The target is a BON domain-containing protein from an unclassified Methylobacterium, and the sequence may represent a single domain.

Target sequence: MPDTLGSRMDALSERRPSAYRVLLLAKTGAVIGMVRISVQDDDEAIERAKAMVDGHAVELWDGLRFIELFRPVD

The binder is an antibody Fv, numbered sequentially along each chain.

Starting design: VH: QVQLQQSGAELMKPGASVKISCKSTGYSLKYIAMEWIKQRPGHGLEWIGEINPYFNVINYNEKFKGKATFTADTSSNTAYMQLSSLTFEDSAVYYCARIGILGQSFGIAYWGQGTSVTVSS VL: DIVMTQSPSSLSASLGGRVTITCKASQDIGRLLGWYQHRPGKGPRLLIHYASSLQPGIPSRFSGGGSGRDYSFNISNLEPEDIATYYCLQDFYTDTFGGGTKLEIK

Here is the predicted structure of the unmutated complex.
Amino acid sequence: MPDTLGSRMDALSERRPSAYRVLLLAKTGAVIGMVRISVQDDDEAIERAKAMVDGHAVELWDGLRFIELFRPVD
Amino acid sequence: QVQLQQSGAELMKPGASVKISCKSTGYSLKYIAMEWIKQRPGHGLEWIGEINPYFNVINYNEKFKGKATFTADTSSNTAYMQLSSLTFEDSAVYYCARIGILGQSFGIAYWGQGTSVTVSS
Amino acid sequence: DIVMTQSPSSLSASLGGRVTITCKASQDIGRLLGWYQHRPGKGPRLLIHYASSLQPGIPSRFSGGGSGRDYSFNISNLEPEDIATYYCLQDFYTDTFGGGTKLEIK
């Protein structure tokens, strides 16, 4: 993410509500599911998303901010 | 094509409970939540909450915690909302709905026909 | 909670005309906003998602825009079928509808 003029404004909004979503992916890469999760921060969101991996890869997003892709183990 | 078919109108007394059903046909989106929305006469639309039975995730609007309870029967593709301790303010049309996946965004693309609940003494 | 302030609450316009409806959010919602049509006797219908992206099958005379806290919705070339109540919905944090705008065509 590029540096923005809003770094001081981002500090003021550090506790703004987040829009965490876990996207479930088919093997083709198509999005086939979505769940909204209510958690406090990225670390908690990551733990929740990891726990949702069950045969399908999942992507964790916060609004339009991509956080991570989690793949199932063989 | 997704179709959501809701149970019929209910006439209820204050203090009672009512259970509204919503059956999905046309396709099964077991990985997508069922949304519930309230429309009070003379008022707008209000989100009650959602249930995603695959992930065992339920999200309630705080205003409806203790009022609404969501369940689902995945074998029949049917979701349920129970409203408890009914009062006058619970008289409304209730919609079930589902989110559509729209690229990087989402919107409530599929709507049931609505279920009218009337609470009167 | 995020408050959505929708304006106006009602309006009347002529066939073939143009109307504008606005929604203001109590905080930045990152364009995570949709516009919905609720015609009498029908269930609500999604018209626009992500502030400006038109749903498939929705005529291009419907449009939306905005960012941050300030969003607008426009209908041009008004037709009789456009008689409805219109709502914005934010889905950035939970879901919050605007108060609605009743559109009448004179």
């Amino acid at each position: 993410m590029p540096d923005t003029l809003g770094s001081r404004m981002d500090a003021l909004s550090e506790r703004r509500p987040s829009a965490y979503r876990v996207l479930l992916l088919a093997k083709t890469g198509a999005v086939i599911g979505m769940v909204r999760i209510s958690v406090q921060d990225d670390d908690e969101a990551i733990e929740r998303a990891k726990a949702m991996v069950d045969g399908h890869a999942v992507e964790l997003w916060d609004g339009l901010r991509f956080i991570e892709l989690f793949r199932p183990v063989d | 094509q997704v179709q959501l078919q809701q149970s019929g109108a209910e006439l209820m007394k204050p203090g009672a409970s009512v259970k509204i059903s919503c059956k999905s046909t046309g396709y099964s989106l077991k990985y997508i939540a069922m949304e519930w929305i309230k429309q009070r006469p003379g008022h707008g639309l209000e989100w009650i909450g959602e249930i995603n039975p695959y992930f065992n995730v339920i999200n309630y609007n705080e205003k409806f915690k203790g009022k609404a309870t969501f369940t689902a029967d995945t074998s029949s593709n049917t979701a349920y909302m129970q409203l408890s301790s009914l009062t006058f303010e619970d008289s409304a049309v209730y919609y079930c709905a589902r989110i559509g996946i729209l690229g990087q965004s989402f919107g409530i693309a599929y709507w049931g026909q609505g279920t009218s609940v009337t609470v009167s003494s | 909670d995020i408050v959505m302030t929708q304006s106006p609450s009602s309006l009347s316009a002529s066939l073939g005309g143009r109307v504008t409806i606005t929604c203001k959010a109590s905080q930045d919602i990152g364009r995570l906003l949709g516009w919905y049509q609720h015609r009498p006797g029908k269930g609500p219908r999604l018209l626009i998602h992500y502030a400006s992206s038109l749903q498939p099958g929705i005529p291009s005379r419907f449009s939306g825009g905005g960012s941050g806290r300030d969003y607008s919705f426009n209908i041009s070339n008004l037709e009789p079928e456009d008689i409805a109540t219109y709502y914005c919905l934010q889905d950035f944090y939970t879901d919050t509808f605007g108060g609605g705008t009743k559109l009448e065509i004179k």

The site centres on target strands spanning R21 to L25 and I32 to I37, together with neighbouring loops. Initially, heavy-chain loops cover L24 and I32 to V35, the light chain reaches P17 and A19, and acidic residues from both chains surround target R36. Every structure and outcome here is computed, and none is measured. Each round mutates the incumbent, the best design so far, and is compared with it.

## Round 1

Heavy-chain E50->Q is predicted to diminish binding. E50 forms a salt bridge with target R36, whereas the neutral glutamine only grazes it, and the bridge from heavy-chain E35 disappears too. The arginine apparently favors a negative charge here.

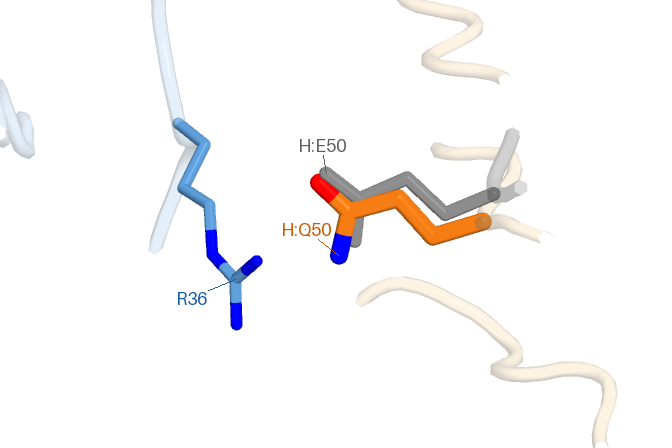
Heavy-chain E50->Q beside target R36, with the old side chain gray, the new one orange and the target blue. Each close-up shows one of several predicted models, with close polar atoms joined by dashes; the text counts only contacts that most of the models share.

## Round 2

With heavy-chain Y31->D + I101->S and light-chain T94->D, the design is far less likely to bind, by the model. Y31 originally rests on target L24 and I32, I101 covers target V31 to G33, and T94 skims R36. The variant cannot be placed reliably, so its contacts are unknown. Putting small polar groups against a hydrophobic surface is a plausible cause.

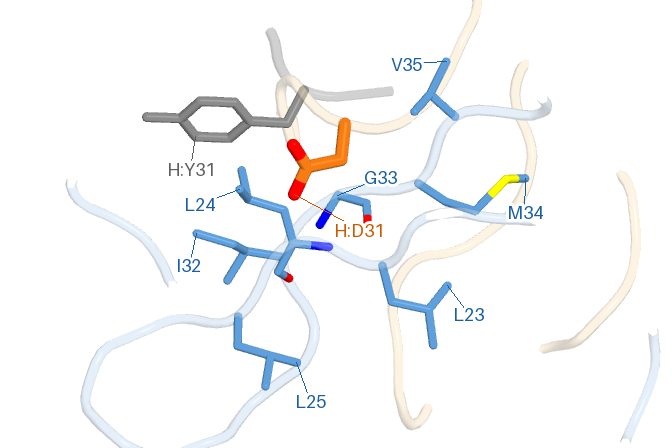
Heavy-chain Y31->D, laid onto the earlier design's pose, near target L24, I32 and M34.

## Round 3

Heavy-chain N52->T + I101->V with light-chain F92->G is predicted to be harmful. T52 still touches target V35 but lacks the asparagine's hydrogen bond to the target M34 backbone. V101 loses its hold on target V31 to G33, and G92 gives up the ring that lay against P17 and A19. Any of these losses could contribute.

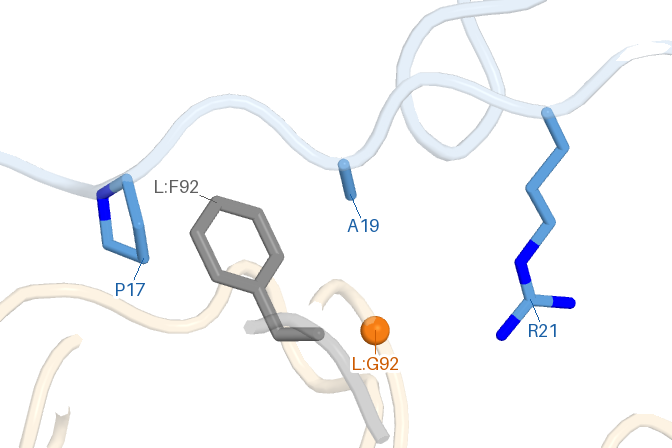
Light-chain F92->G near target P17, A19 and R21.

## Round 4

Under heavy-chain F106->L and light-chain F92->I + D95->G, the modelled interface deteriorates. L106 leaves the phenylalanine's place on target L23 and M34, I92 keeps A19 but loses P17, and G95 cannot make the salt bridge to R36. New light-chain contacts with target I37, S38 and G63 apparently fail to compensate.

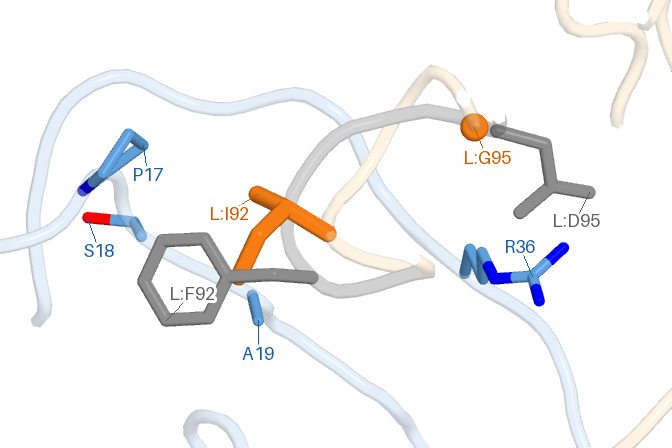
Light-chain F92->I + D95->G with target P17, A19 and R36.

## Round 5

Heavy-chain G107->A with light-chain Y93->M is predicted to boost binding, and both are carried forward. Position 107 makes no lasting target contact either way. Where Y93 lay on target P17, M93 meets A19 and hydrogen-bonds to R36 through its own backbone, while light-chain F92 gains a backbone bond to R21. The flexible methionine may let this loop settle better, although the alanine could act indirectly.

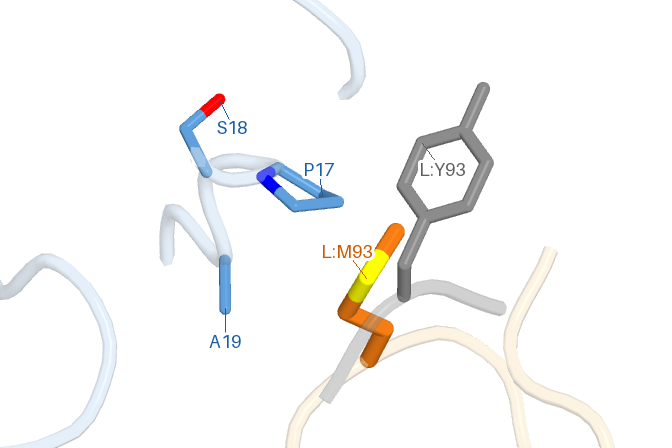
Light-chain Y93->M beside target P17, S18 and A19.

## Round 6

Heavy-chain I32->Y + N59->W with light-chain M93->S is predicted to destabilize the complex greatly. Position 32 shifts its contact from target G33 to target I32. W59 reaches I37 and S38 but forfeits the asparagine's hydrogen bond to the R36 backbone, and the short S93 loses both the A19 contact and its bond to R36. The added aromatic bulk seems a poor exchange for these interactions.

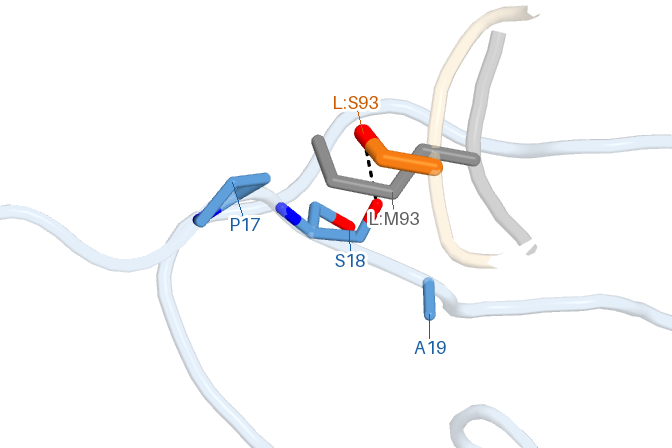
Light-chain M93->S beside target P17, S18 and A19.

## Round 7

After heavy-chain N52->H and light-chain Y50->D + F92->I, the modelled interface deteriorates sharply. H52 preserves the contacts with target M34 and V35, and D50 loses only a marginal touch on L64. I92 keeps A19 and picks up P17, but loses G63 and the backbone bond to R21. Heavy-chain N59 and light-chain M93 also lose their bonds to R36, suggesting a disturbance that spreads beyond the mutated sites.

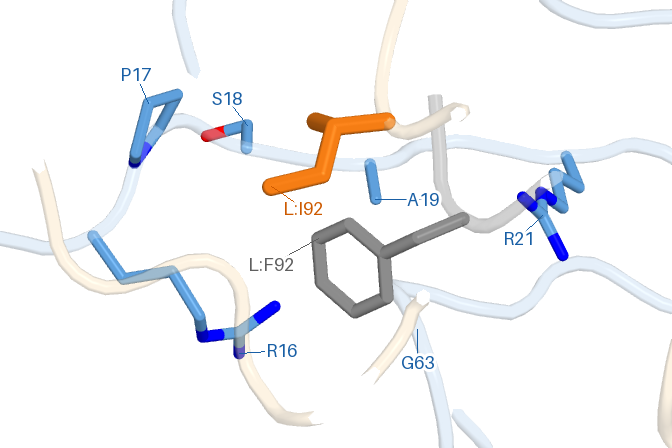
Light-chain F92->I near target P17, A19, R21 and G63.

## Round 8

Heavy-chain F106->I with light-chain Y50->F is predicted to diminish binding. F106 spans target L23, V31 and M34, while isoleucine reaches only M34. F50 loses the tyrosine's faint contact with L64. Reduced hydrophobic coverage at 106 is the likelier explanation, consistent with the leucine in round 4, though neither replacement is tested alone.

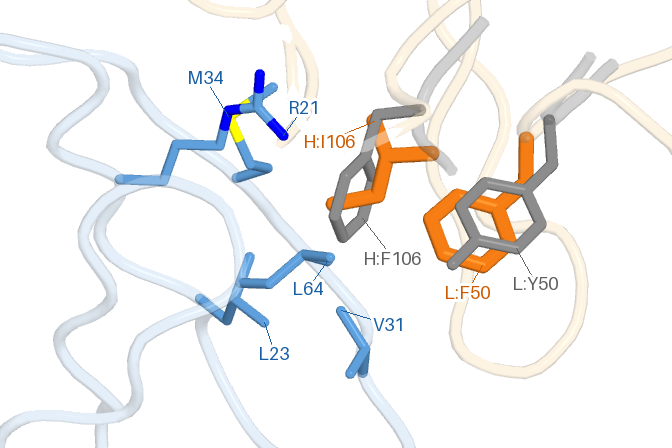
Heavy-chain F106->I and light-chain Y50->F with target L23, V31, M34 and L64.

## Round 9

The combination of heavy-chain M34->L and light-chain F92->G + D95->W is predicted to be very harmful. Heavy-chain position 34 stays off the target. G92 gains a backbone bond to R36 but abandons A19, G63 and R21. W95 lies against R36 without the aspartate's salt bridge, and the heavy-chain E35 bridge also goes, probably leaving the arginine's charge poorly balanced.

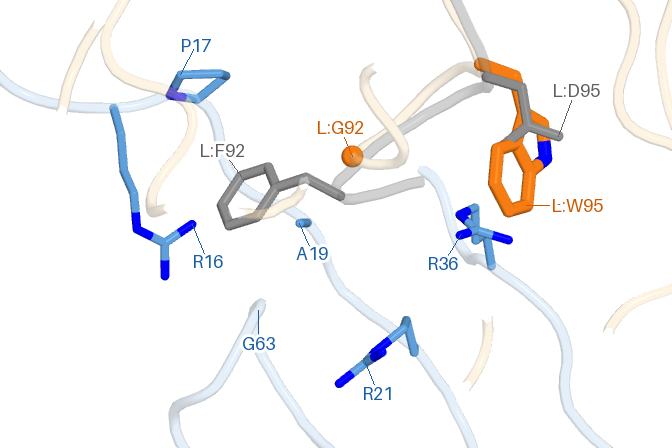
Light-chain F92->G + D95->W near target A19, R21, R36 and G63.

## Round 10

With heavy-chain A33->G, the modelled interface improves, giving a new incumbent. The alanine only brushes target M34, and the glycine makes no lasting contact. Elsewhere, heavy-chain Y54 gains target H56 and a hydrogen bond to the target D54 backbone, and heavy-chain F55 reaches V22. The heavy-chain Y31 backbone bond to target M34 and the E35 salt bridge are lost. Removing a methyl group may let the loops reseat, but the contacts do not fully explain the gain.

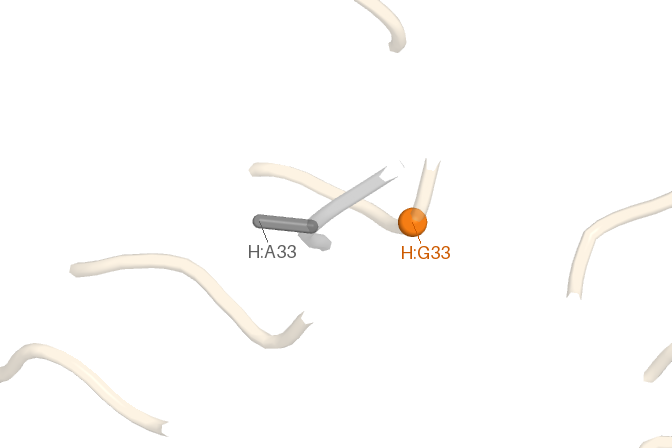
Heavy-chain A33->G, with no target residue close enough to be drawn.

## Round 11

Heavy-chain I32->V is predicted to be harmless but brings no gain, so the incumbent stays. The shorter valine loosens the contact with target G33, while heavy-chain I101 regains target I32. These small shifts may cancel.

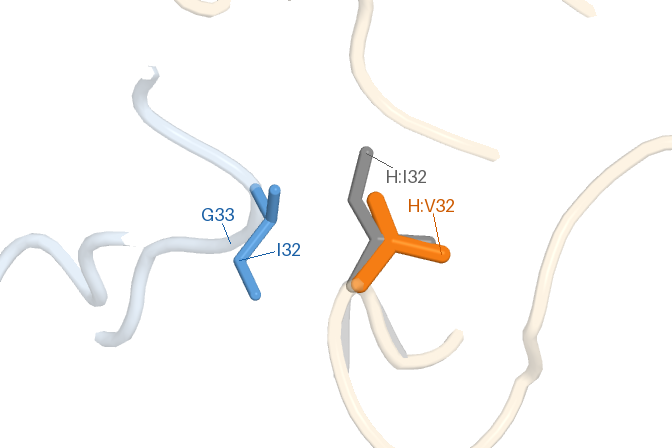
Heavy-chain I32->V beside target I32 and G33.

## Round 12

Heavy-chain I32->V + I99->P + G103->R leaves predicted binding about the same and is not retained. Where glycine made no lasting contact, R103 forms a salt bridge with target E59, hydrogen-bonds to the G29 backbone and lies across V31 and W61. V32 makes a backbone bond with target I32. However, P99 largely withdraws from target M34, and heavy-chain F106 loses target V31 and M34, which may offset the gains.

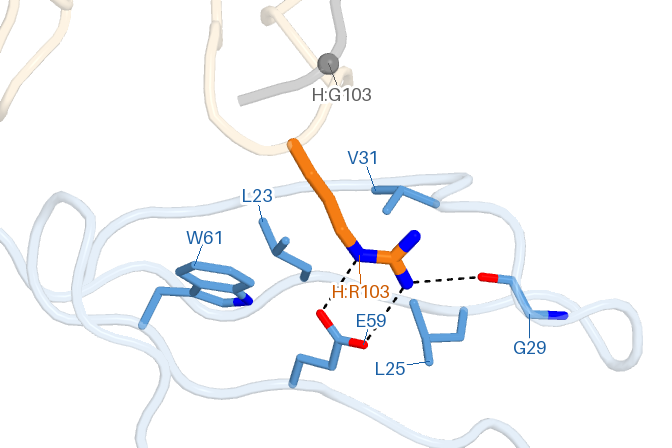
Heavy-chain G103->R among target G29, V31, E59 and W61.

## Round 13

Heavy-chain L29->F makes no appreciable difference to predicted binding, and the incumbent is unchanged. Neither side chain engages the target, which probably explains the tolerance.

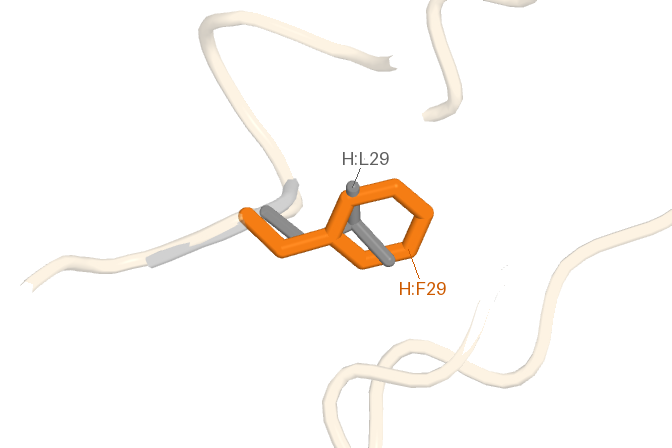
Heavy-chain L29->F, with no target residue near enough to show.

## Round 14

Heavy-chain I99->P + G103->R with light-chain T94->P is predicted to stabilize the complex, and all three are kept. R103 again engages target E59, G29, V31 and W61, and now both it and heavy-chain L102 make backbone bonds to R21. The heavy-chain E35 salt bridge returns. P99 loosens the contact with target M34, and P94 gives up a slight touch on R36, so the prolines may act by shaping their loops. Relative to round 12, this design keeps heavy-chain I32 and adds light-chain P94, suggesting that any benefit from the arginine depends on its context.

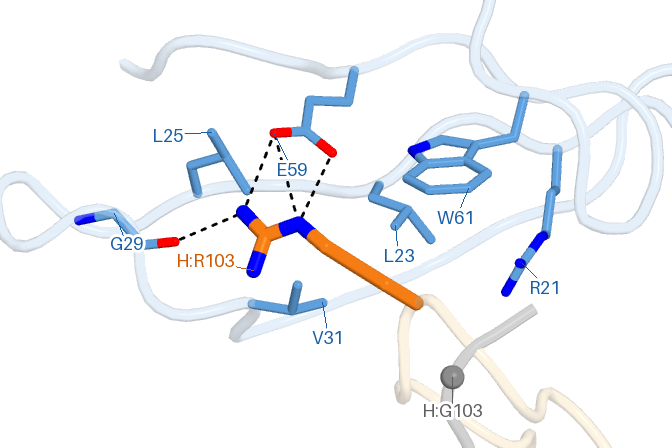
Heavy-chain G103->R, with the old binder laid onto the new pose, near target R21, V31, E59 and W61.

## Round 15

Heavy-chain Y54->D + F55->M with light-chain Y50->S is predicted to diminish binding severely. The aspartate loses the tyrosine's contacts with target L24, H56 and D54, and may be repelled by the last. F55 touches target V22, L24, V35, M52 and V58, of which methionine retains only V35 and M52. S50 loses L64. Removing three rings plausibly uncovers too much hydrophobic surface.

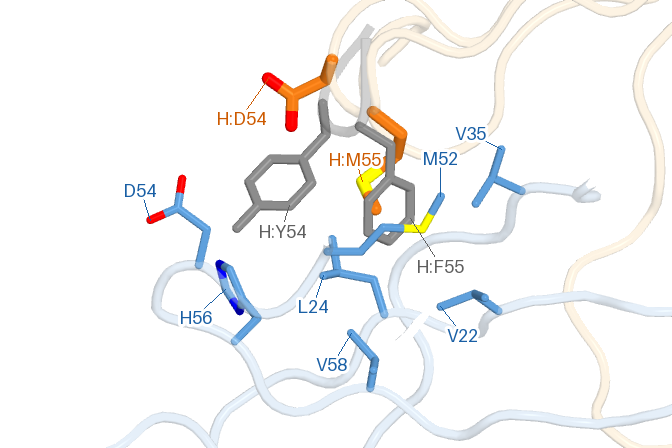
Heavy-chain F55->M + Y54->D with target V22, L24, V35, M52, D54 and H56.

## Round 16

Given heavy-chain F55->Y and light-chain M93->S, the design is much less likely to bind, by the model. Y55 loses target V22, L24 and V58, perhaps because its hydroxyl suits this nonpolar patch poorly. M93 by now lies along R36 to S38 and makes a backbone bond with S18, whereas serine merely grazes R36. The two effects cannot be separated.

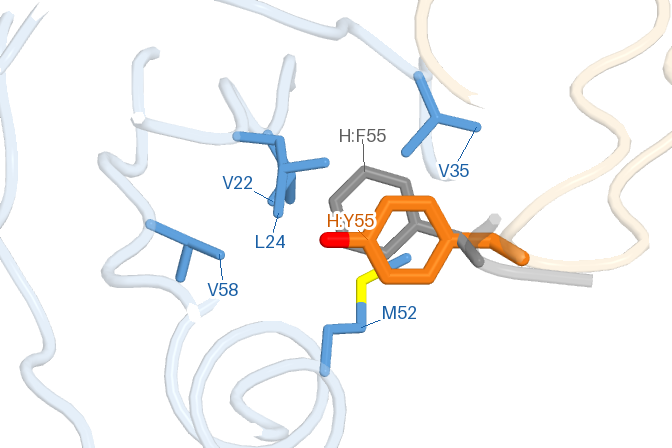
Heavy-chain F55->Y against target V22, L24, V35, M52 and V58.

## What the predictions favor

The best design is that of round 14, which is predicted to bind far better than the start and has a confidently modelled interface. It carries heavy-chain A33->G + I99->P + G103->R + G107->A and light-chain Y93->M + T94->P.

Final design: VH: QVQLQQSGAELMKPGASVKISCKSTGYSLKYIGMEWIKQRPGHGLEWIGEINPYFNVINYNEKFKGKATFTADTSSNTAYMQLSSLTFEDSAVYYCARPGILRQSFAIAYWGQGTSVTVSS VL: DIVMTQSPSSLSASLGGRVTITCKASQDIGRLLGWYQHRPGKGPRLLIHYASSLQPGIPSRFSGGGSGRDYSFNISNLEPEDIATYYCLQDFMPDTFGGGTKLEIK

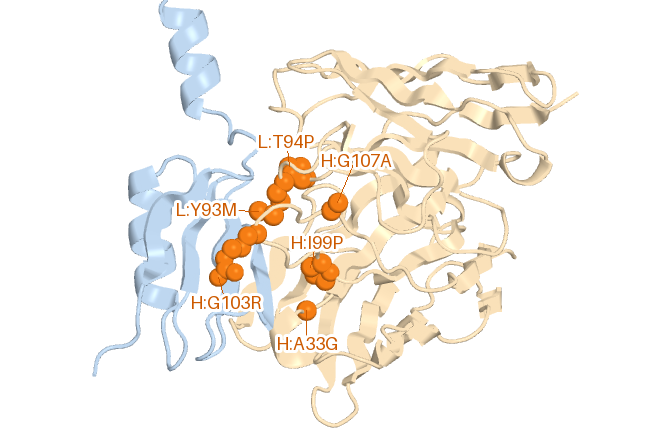
The whole final complex, with the target pale blue, the binder pale orange and side chains that differ from the start as orange spheres.

The predictions favor aromatic cover for the target's hydrophobic strands: heavy-chain F55 on the patch around V22, L24 and V35, with heavy-chain Y31 and Y54 alongside. Target R36 is best met by carboxylates, especially heavy-chain E50, joined by heavy-chain E35 and light-chain D95. Heavy-chain N52 and N59 supply compact hydrogen-bonding groups for the target backbone at M34 and R36.

Around these, the model favors light-chain F92 against target P17 to A19, light-chain M93 along R36 to S38, a hydrophobic heavy-chain I101, and the large ring of heavy-chain F106. Heavy-chain R103 suits target E59 and W61 when accompanied by the two prolines, and glycine is preferred to alanine at heavy-chain 33.

The changes to avoid are removing negative charge near R36, shrinking the hydrophobic side chains, and placing polar groups on the nonpolar patches. Most of these preferences are inferred from combined mutations, and only those at heavy-chain 33 and 50 rest on a single substitution.